The target is a four helix bundle protein from Mucilaginibacter.

Target sequence: MLKHNFRQFRIWTDSVDLSREVYLLTQKFSTEHRFGISSQLYRAAVSIPSNIAEGSARKSEKDFAHFLSISLGSAFELETQLIIAKQCNLATDADYDNLLNKVEVLQKQIKSFLYTISQ

Starting antibody Fv, numbered sequentially along each chain: VH: EVQLVQSGAEVKKPGASVKVSCKASGYTDTEYIIHWVRQAPGQGLEWIGGILVSLSKTKYRQKFQGRVTMTADTSTSTVYMELSSLRSEDTAVYYCARQAFTAENGILLDTIDVWGQGTLVTVSS VL: DVQVTQSPSSLSASVGDRVTITCRSSQSIENDDGFNRLSWYLHKPGKAPQLLIYEASNRRSGVPDRFSGSGSGTDFTLTISSLQPEDFATYYCMQYLEWPFTFGQGTKVEIK

Predicted complex (target, then binder):
């Protein structure tokens, strides 16, 4: 059986869980935002674990680091979009603050791992 | 609860090799580094090298290059350190130690956070 | 390599005393994000070292409040606000900005 190392990465697991929480947040928005900010939030969230997984399939550490950098960029994008959504009052402040903290922690985790493999 | 359990004490003659095992329990993630650190009698702690388990990527302190090999067996959650061409100054307690990429209370926790119990390696004639 | 120097090498104190241990690095161990890459460990003979403090000032979950860390750049301090009998141990600082990770020589704390 072929083993998928990316499923054993904490940053992948945490980012998959984060994507689920972002999806749940967007369900609290009115349906008028379905194809706007809701769609953008979910796309940015899903990109985080997707790029971790793609990078893990690459043969070189340089390629893996490149995809981890793209994943980190998606996490910055998600943070930006959450801040915008919060300023638009699309859900409660408590809904956003929990996710914003998790996104920021995830960014730090990805960056630490990226630094380690780049040494 | 994460634990690292090391193999038992070894007595070796100069010129021999030793292979110390370090088995992780309490989780199955492979996104971590196992570091090896030793303490010779009356001395401080000395970093030997580390292995990123998920990629089997190793880096060794220069003074150990050519004498140390670190390997990982993810199916048994075990890391090995083999030190060859042993000398009397290699007598030490050898620790394995985990560095993970996690967080605690919203703060990055990526230092060495769990240590094995240590393995005494004695090199004597 | 980044060198790390601890002082004092040993000290004696009574239960309830405030104890201060210092750690100095040969160069700044602050990373690009402003985090100080220093941790403190407690080590008792025959036992595994225990993490007390990470990123200079953050207490590990389950570590008593009497332990605190401070400092930045090159100068760091571990403080035990009220020494307890179980705090008899050797304390080490470690820099983890870059490999090789390096340790202070240790500070042995003896209870009078």
């Amino acid at each position: 059986m072929l083993k998928h190392n990316f499923r054993q990465f904490r940053i992948w697991t945490d980012s998959v869980d984060l994507s689920r929480e972002v999806y749940l947040l967007t369900q609290k928005f009115s349906t008028e935002h379905r194809f706007g900010i809701s769609s953008q939030l979910y796309r940015a969230a899903v990109s985080i674990p997707s790029n971790i997984a793609e990078g893990s399939a690459r043969k070189s550490e340089k390629d893996f680091a490149h995809f981890l950098s793209i994943s980190l960029g998606s996490a910055f994008e998600l943070e930006t979009q959450l801040i915008i959504a919060k300023q638009c009052n699309l859900a409660t402040d408590a809904d956003y603050d929990n996710l914003l903290n998790k996104v920021e922690v995830l960014q730090k985790q990805i960056k630490s791992f990226l630094y380690t493999i780049s040494q | 609860e994460v634990q690292l359990v090391q193999s038992g004490a070894e007595v070796k003659k100069p010129g021999a090799s030793v292979k110390v095992s370090c088995k992780a329990s309490g989780y199955t993630d492979t996104e971590y580094i196992i570091h090896w650190v030793r303490q010779a009698p009356g001395q401080g702690l000395e970093w030997i090298g580390g292995i990123l388990v998920s990629l089997s990527k190793t880096k060794y302190r220069q003074k150990f290059q050519g004498r140390v090999t670190m390997t990982a067996d993810t199916s048994t959650s075990t890391v090995y350190m083999e030190l060859s061409s042993l000398r009397s100054e290699d007598t030490a307690v050898y620790y394995c130690a985990r560095q993970a990429f996690t967080a605690e209370n919203g703060i990055l926790l990526d230092t060495i956070d769990v240590w094995g119990q240590g393995t005494l390696v004695t090199v004597s004639s | 390599d980044v060198q790390v120097t601890q002082s004092p090498s040993s000290l004696s104190a009574s239960v309830g005393d405030r104890v201060t241990i210092t750690c100095r690095s040969s160069q700044s161990i602050e990373n690009d994000d402003g985090f100080n890459r220093l941790s403190w460990y407690l080590h008792k003979p025959g036992k595994a070292p225990q993490l007390l403090i990470y990123e200079a000032s953050n207490r590990r979950s389950g570590v008593p409040d009497r332990f605190s860390g401070s400092g930045s750049g090159t100068d760091f301090t571990l403080t035990i606000s009220s020494l307890q009998p179980e705090d008899f141990a050797t304390y080490y600082c470690m820099q983890y900005l870059e490999w090789p990770f390096t340790f202070g020589q240790g500070t042995k704390v003896e209870i009078k």

All structures and outcomes here are computed predictions, not experimental measurements.

Step 1. In CDR-H2, heavy-chain Leu55 rests against target Phe64, while in CDR-L1, light-chain Asp33 forms a salt bridge with target Lys111. How does the starting design respond to heavy-chain L55A plus light-chain D33N?

Prediction: The variant ranks far lower, leaving the start as the current lead. The antibody cannot be placed reliably on the target. Losing hydrophobic bulk, a charge pair or both may be responsible.

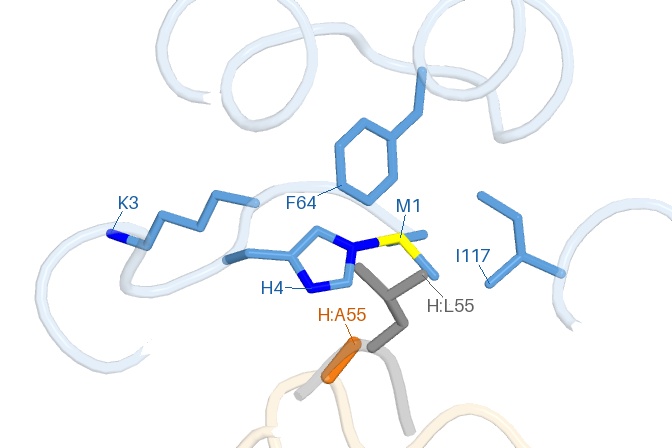
Heavy-chain L55A (old side chain gray, new orange) is shown with target residues in blue, including His4, Phe64 and Ile117. Here and below, any dashes link polar atoms that lie close in one sampled model; the text goes by what most predictions agree on, which may be fewer bonds.

Step 2. Heavy-chain Asp29, in CDR-H1, makes a salt bridge with target Arg10. What does D29Y do?

Prediction: It ranks higher and becomes the current lead. The tyrosine lies against target Gln8, Phe9, Arg10 and Thr13, suggesting that broad packing is worth more here than the charge pair.

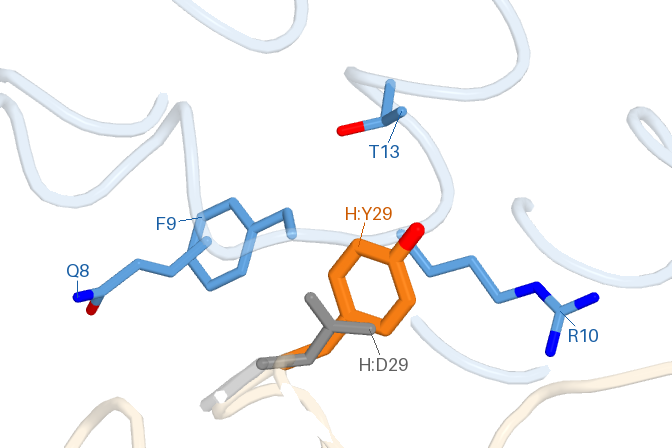
Heavy-chain D29Y is shown with target Gln8, Phe9, Arg10 and Thr13.

Step 3. Heavy-chain Tyr29 covers that patch, and heavy-chain Phe101, in CDR-H3, meets target Ser112, Phe113 and Thr116. What follows from Y29K with F101S?

Prediction: The pair ranks lower. Lysine touches target Gln8 and hydrogen-bonds to Thr13 and the Arg7 backbone, while serine's backbone bonds to target Arg10 and Gln109. These polar links apparently cannot replace the lost aromatic packing.

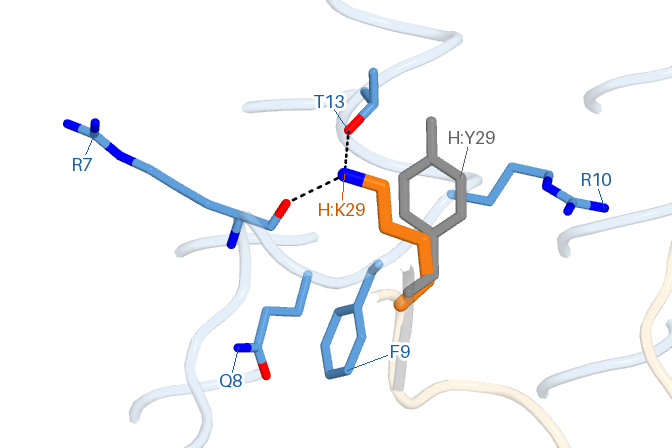
Heavy-chain Y29K is shown with target Arg7 through Arg10 and Thr13.

Step 4. Heavy-chain Glu31, in CDR-H1, hydrogen-bonds to the backbone of target Arg10 and Ile11, beside Phe9 and Phe113. Heavy-chain Gly106, in CDR-H3, grazes target Asn101 and Val105. Where do E31Y and G106S place the design?

Prediction: It ranks lower. Tyrosine contacts target Asn5, Phe6, Phe9, Ser56 and Phe64 but gives up the backbone bonds, the likeliest cost. Serine remains peripheral.

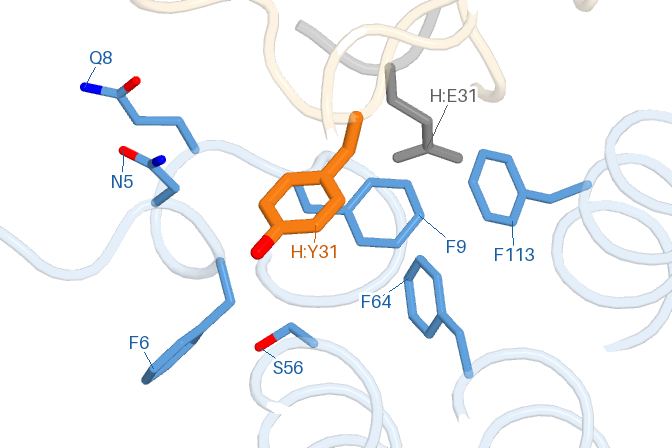
Heavy-chain E31Y is shown with target Asn5, Phe6, Phe9, Ser56 and Phe64.

Step 5. Heavy-chain Tyr29 spans the patch around target Arg10, and heavy-chain Leu108, in CDR-H3, leans on target Lys108 and Gln109. What about Y29L with L108K?

Prediction: This ranks far lower, with no dependable model of the complex. Repulsion between the new lysine and target Lys108 is plausible, as is a penalty for removing the ring.

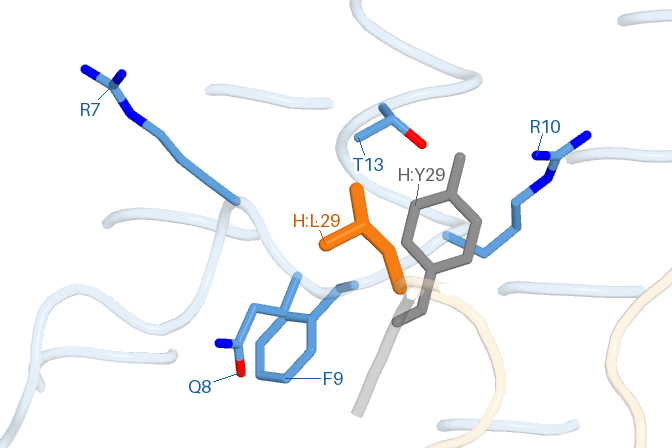
Heavy-chain Y29L is shown with target Arg7 through Arg10 and Thr13.

Step 6. Heavy-chain Ser54, in CDR-H2, touches target Phe9, and heavy-chain Leu108 touches target Lys108 and Gln109. How do S54W and L108V fare?

Prediction: The rank is about the same, and the current lead stays. Tryptophan adds target Asn5 and Ser56, and valine keeps leucine's partners. Packing lost elsewhere may offset the gains.

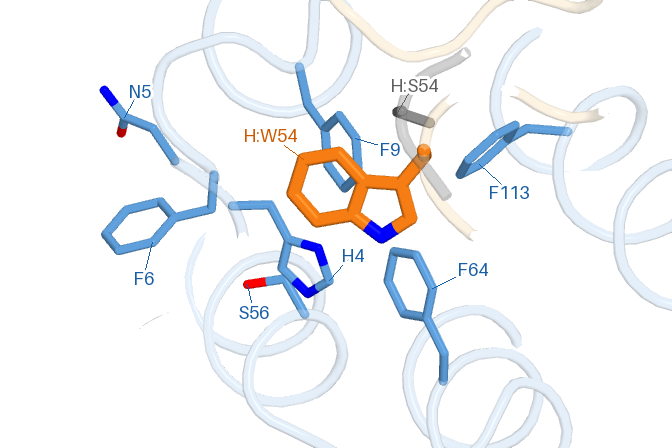
Heavy-chain S54W is shown with target residues including Asn5, Phe9 and Ser56.

Step 7. In CDR-H1, heavy-chain Glu31 holds the target backbone at Arg10 and Ile11, and heavy-chain Ile33 sits against target Thr116. What if E31D and I33V shorten both?

Prediction: The design ranks higher, and both swaps carry forward. Aspartate keeps the backbone bonds, valine only brushes target Thr116, and light-chain Trp99 gains packing against target Gln119. A shorter acid may make the same bonds with less flexibility to lose, though either swap could explain the rise.

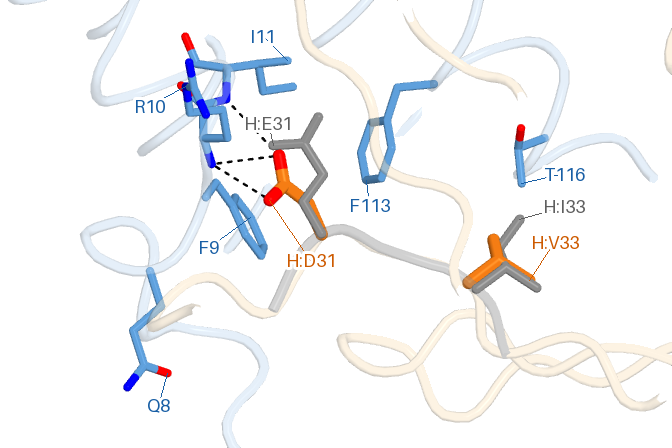
Heavy-chain E31D and I33V are shown with target Gln8 through Ile11, Phe113 and Thr116.

Step 8. Heavy-chain Thr30, in CDR-H1, pairs backbone to backbone with target Gln8, and heavy-chain Thr102, in CDR-H3, hydrogen-bonds to target Arg10. What comes of T30P with T102W?

Prediction: Together they rank lower. Proline contacts target Gln8 and Phe9, and tryptophan contacts target Arg10, but both hydrogen bonds vanish, as does that from heavy-chain Asp31 to target Ile11. Proline has no amide hydrogen to donate, which probably contributes.

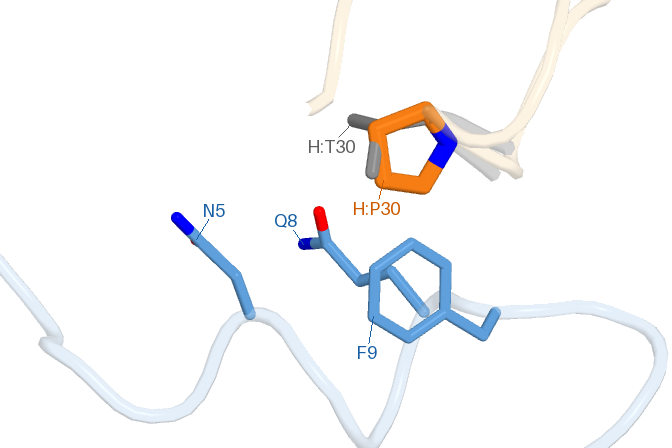
Heavy-chain T30P is shown with target Asn5, Gln8 and Phe9.

Step 9. Light-chain Phe35, in CDR-L1, lies against target Lys108, and light-chain Glu98, in CDR-L3, scarcely reaches target Tyr115 and Gln119. How do F35D and E98D compare?

Prediction: They rank higher and join the current lead. Light-chain Asp35 forms a salt bridge with target Lys108, and light-chain Asp98 hydrogen-bonds to target Tyr115. Together these seem to outweigh lost CDR-L3 backbone bonds to target Tyr115 and Gln119.

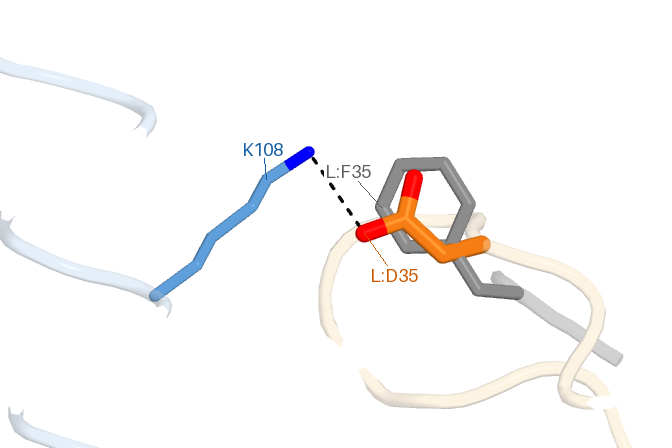
Light-chain F35D is shown with target Lys108.

Step 10. Heavy-chain Thr30 touches target Gln8 and bonds to its backbone. What does T30L change?

Prediction: The rank hardly moves, so the swap is set aside. Leucine adds target Phe9, while heavy-chain Tyr29 loses target Thr13. The backbone bond survives and may matter more than the side chain.

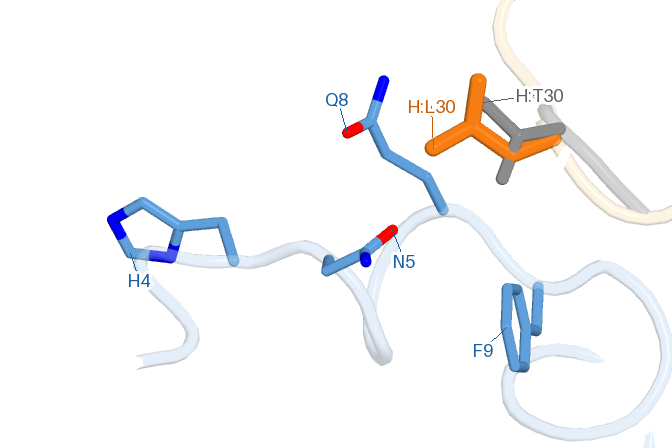
Heavy-chain T30L is shown with target His4, Asn5, Gln8 and Phe9.

Step 11. Heavy-chain Tyr29 covers target Gln8 through Arg10 and Thr13, and heavy-chain Leu108 meets target Lys108 and Gln109. What happens with Y29I and L108W?

Prediction: The result ranks lower. Tryptophan adds target Val105 and a hydrogen bond to Ser112, but isoleucine finds no lasting contact, and heavy-chain Thr30 loses its backbone bond. A loosened CDR-H1 is the likelier cause.

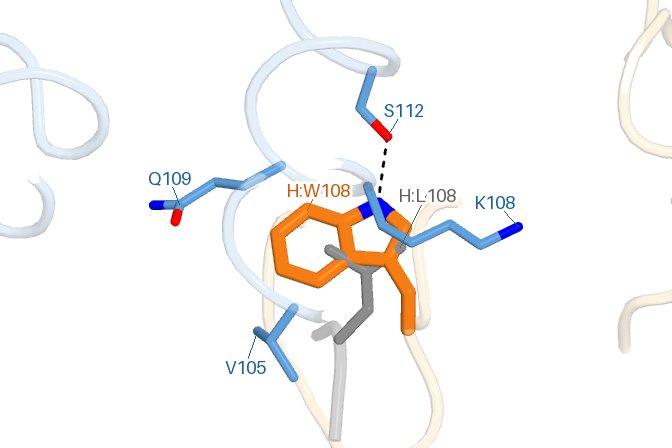
Heavy-chain L108W is shown with target Val105, Lys108, Gln109 and Ser112.

Step 12. Heavy-chain Thr30 adjoins target Gln8, and heavy-chain Phe101 rests on target Ser112, Phe113 and Thr116. Where does T30L land when paired with F101Y?

Prediction: It ranks about level with the current lead, which is retained. Leucine behaves as before, and tyrosine trades packing against target Thr116 for a hydrogen bond, apparently an even exchange.

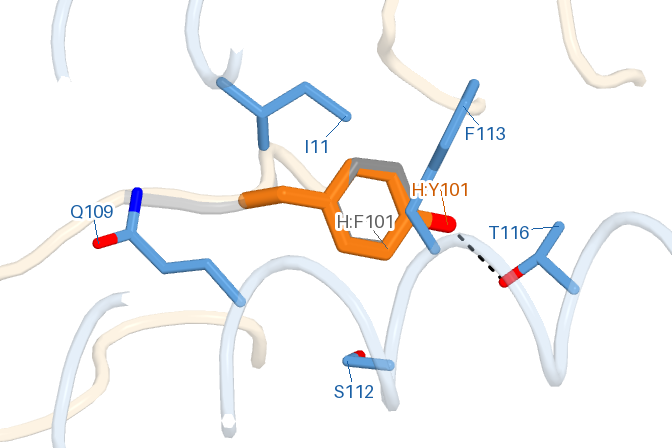
Heavy-chain F101Y is shown with target Ser112, Phe113 and Thr116.

Step 13. Besides that ring packing, heavy-chain Phe101 bonds through its backbone to target Gln109. What does F101S do alone?

Prediction: The rank is essentially unchanged, and phenylalanine stays. Serine keeps the backbone bond and hydrogen-bonds to target Ser112. The ring seems dispensable, which points to Y29K as the problem in step 3, although the surrounding design differed.

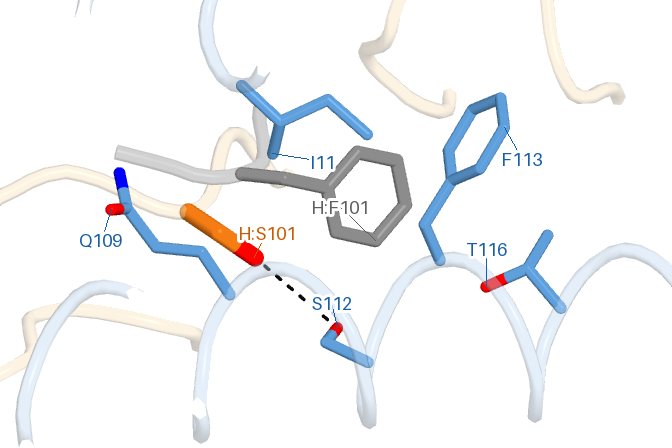
Heavy-chain F101S is shown with target Gln109, Ser112, Phe113 and Thr116.

Step 14. Heavy-chain Tyr29 packs around target Arg10, and heavy-chain Phe101 around target Phe113. How does Y29D with F101K turn out?

Prediction: This combination ranks lower. Aspartate regains the salt bridge to target Arg10, and lysine bonds to target Gln109 and Ser112 much as serine did. Given step 2, losing tyrosine is the probable cost.

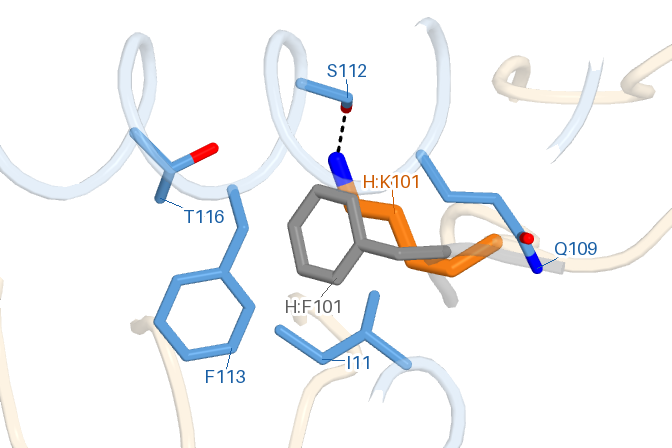
Heavy-chain F101K is shown with target Gln109, Ser112, Phe113 and Thr116.

Step 15. Heavy-chain Ser54 sits beside target Phe9. What is the effect of S54V?

Prediction: The two designs rank about equally, and serine remains. Valine touches the same residue, suggesting little reward for extra hydrophobicity here.

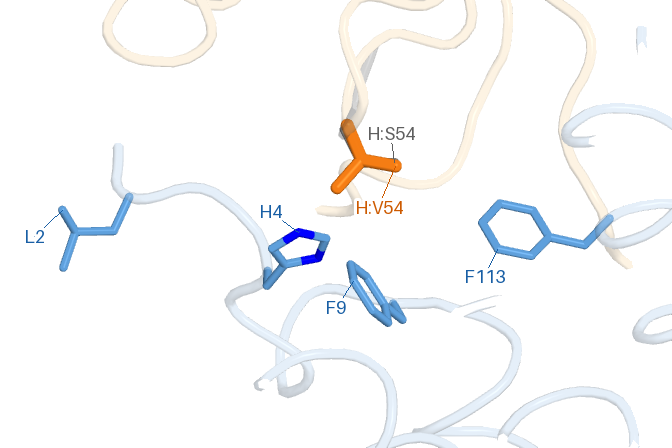
Heavy-chain S54V is shown with target Leu2, His4, Phe9 and Phe113.

Step 16. Heavy-chain Ser56, in CDR-H2, has no consistent target partner, while heavy-chain Thr102 touches and hydrogen-bonds to target Arg10. What do S56R and T102V bring?

Prediction: The rank is much the same, and neither swap is kept. Arginine also finds no stable partner. Valine stays against target Arg10 without the hydrogen bond, so that bond appears optional.

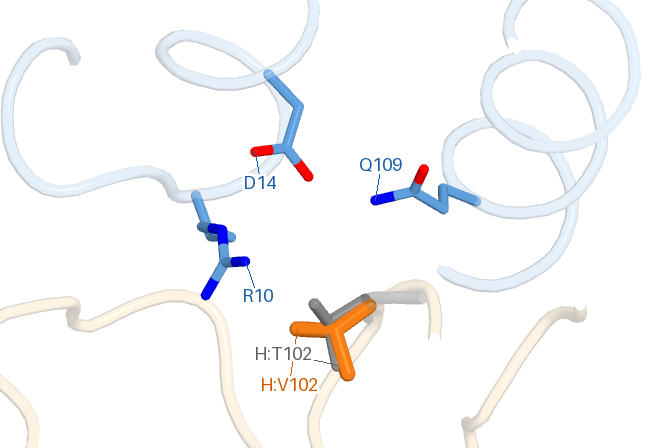
Heavy-chain T102V is shown with target Arg10, Asp14 and Gln109.

The best design overall comes from step 9 and carries heavy-chain D29Y, E31D and I33V with light-chain F35D and E98D. It ranks far higher than the start, and its interface is confidently predicted.

Final sequence: VH: EVQLVQSGAEVKKPGASVKVSCKASGYTYTDYVIHWVRQAPGQGLEWIGGILVSLSKTKYRQKFQGRVTMTADTSTSTVYMELSSLRSEDTAVYYCARQAFTAENGILLDTIDVWGQGTLVTVSS VL: DVQVTQSPSSLSASVGDRVTITCRSSQSIENDDGDNRLSWYLHKPGKAPQLLIYEASNRRSGVPDRFSGSGSGTDFTLTISSLQPEDFATYYCMQYLDWPFTFGQGTKVEIK

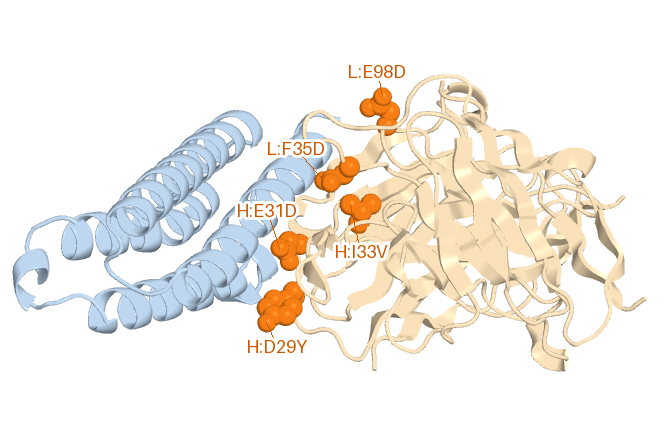
The final complex shows the target in pale blue and the binder in pale orange, with side chains that differ from the start as orange spheres.

The predictions favor a CDR-H1 fitted closely to target Gln8 through Thr13: tyrosine at heavy-chain 29 for broad packing, a backbone able to hydrogen-bond at 30, and an acid at 31 to engage the target backbone, best as aspartate alongside valine at 33. They also favor light-chain aspartates at 33, 35 and 98, facing target Lys111, Lys108 and Tyr115, and aliphatic side chains at heavy-chain 55 and 108, although this evidence comes from paired swaps. Heavy-chain 54, 56, 101 and 102 tolerate some variety.

The swaps to avoid, all judged in pairs, are those replacing heavy-chain Tyr29, putting proline at heavy-chain 30, tyrosine at 31 or lysine at 108, or trimming heavy-chain Leu55 while neutralizing light-chain Asp33.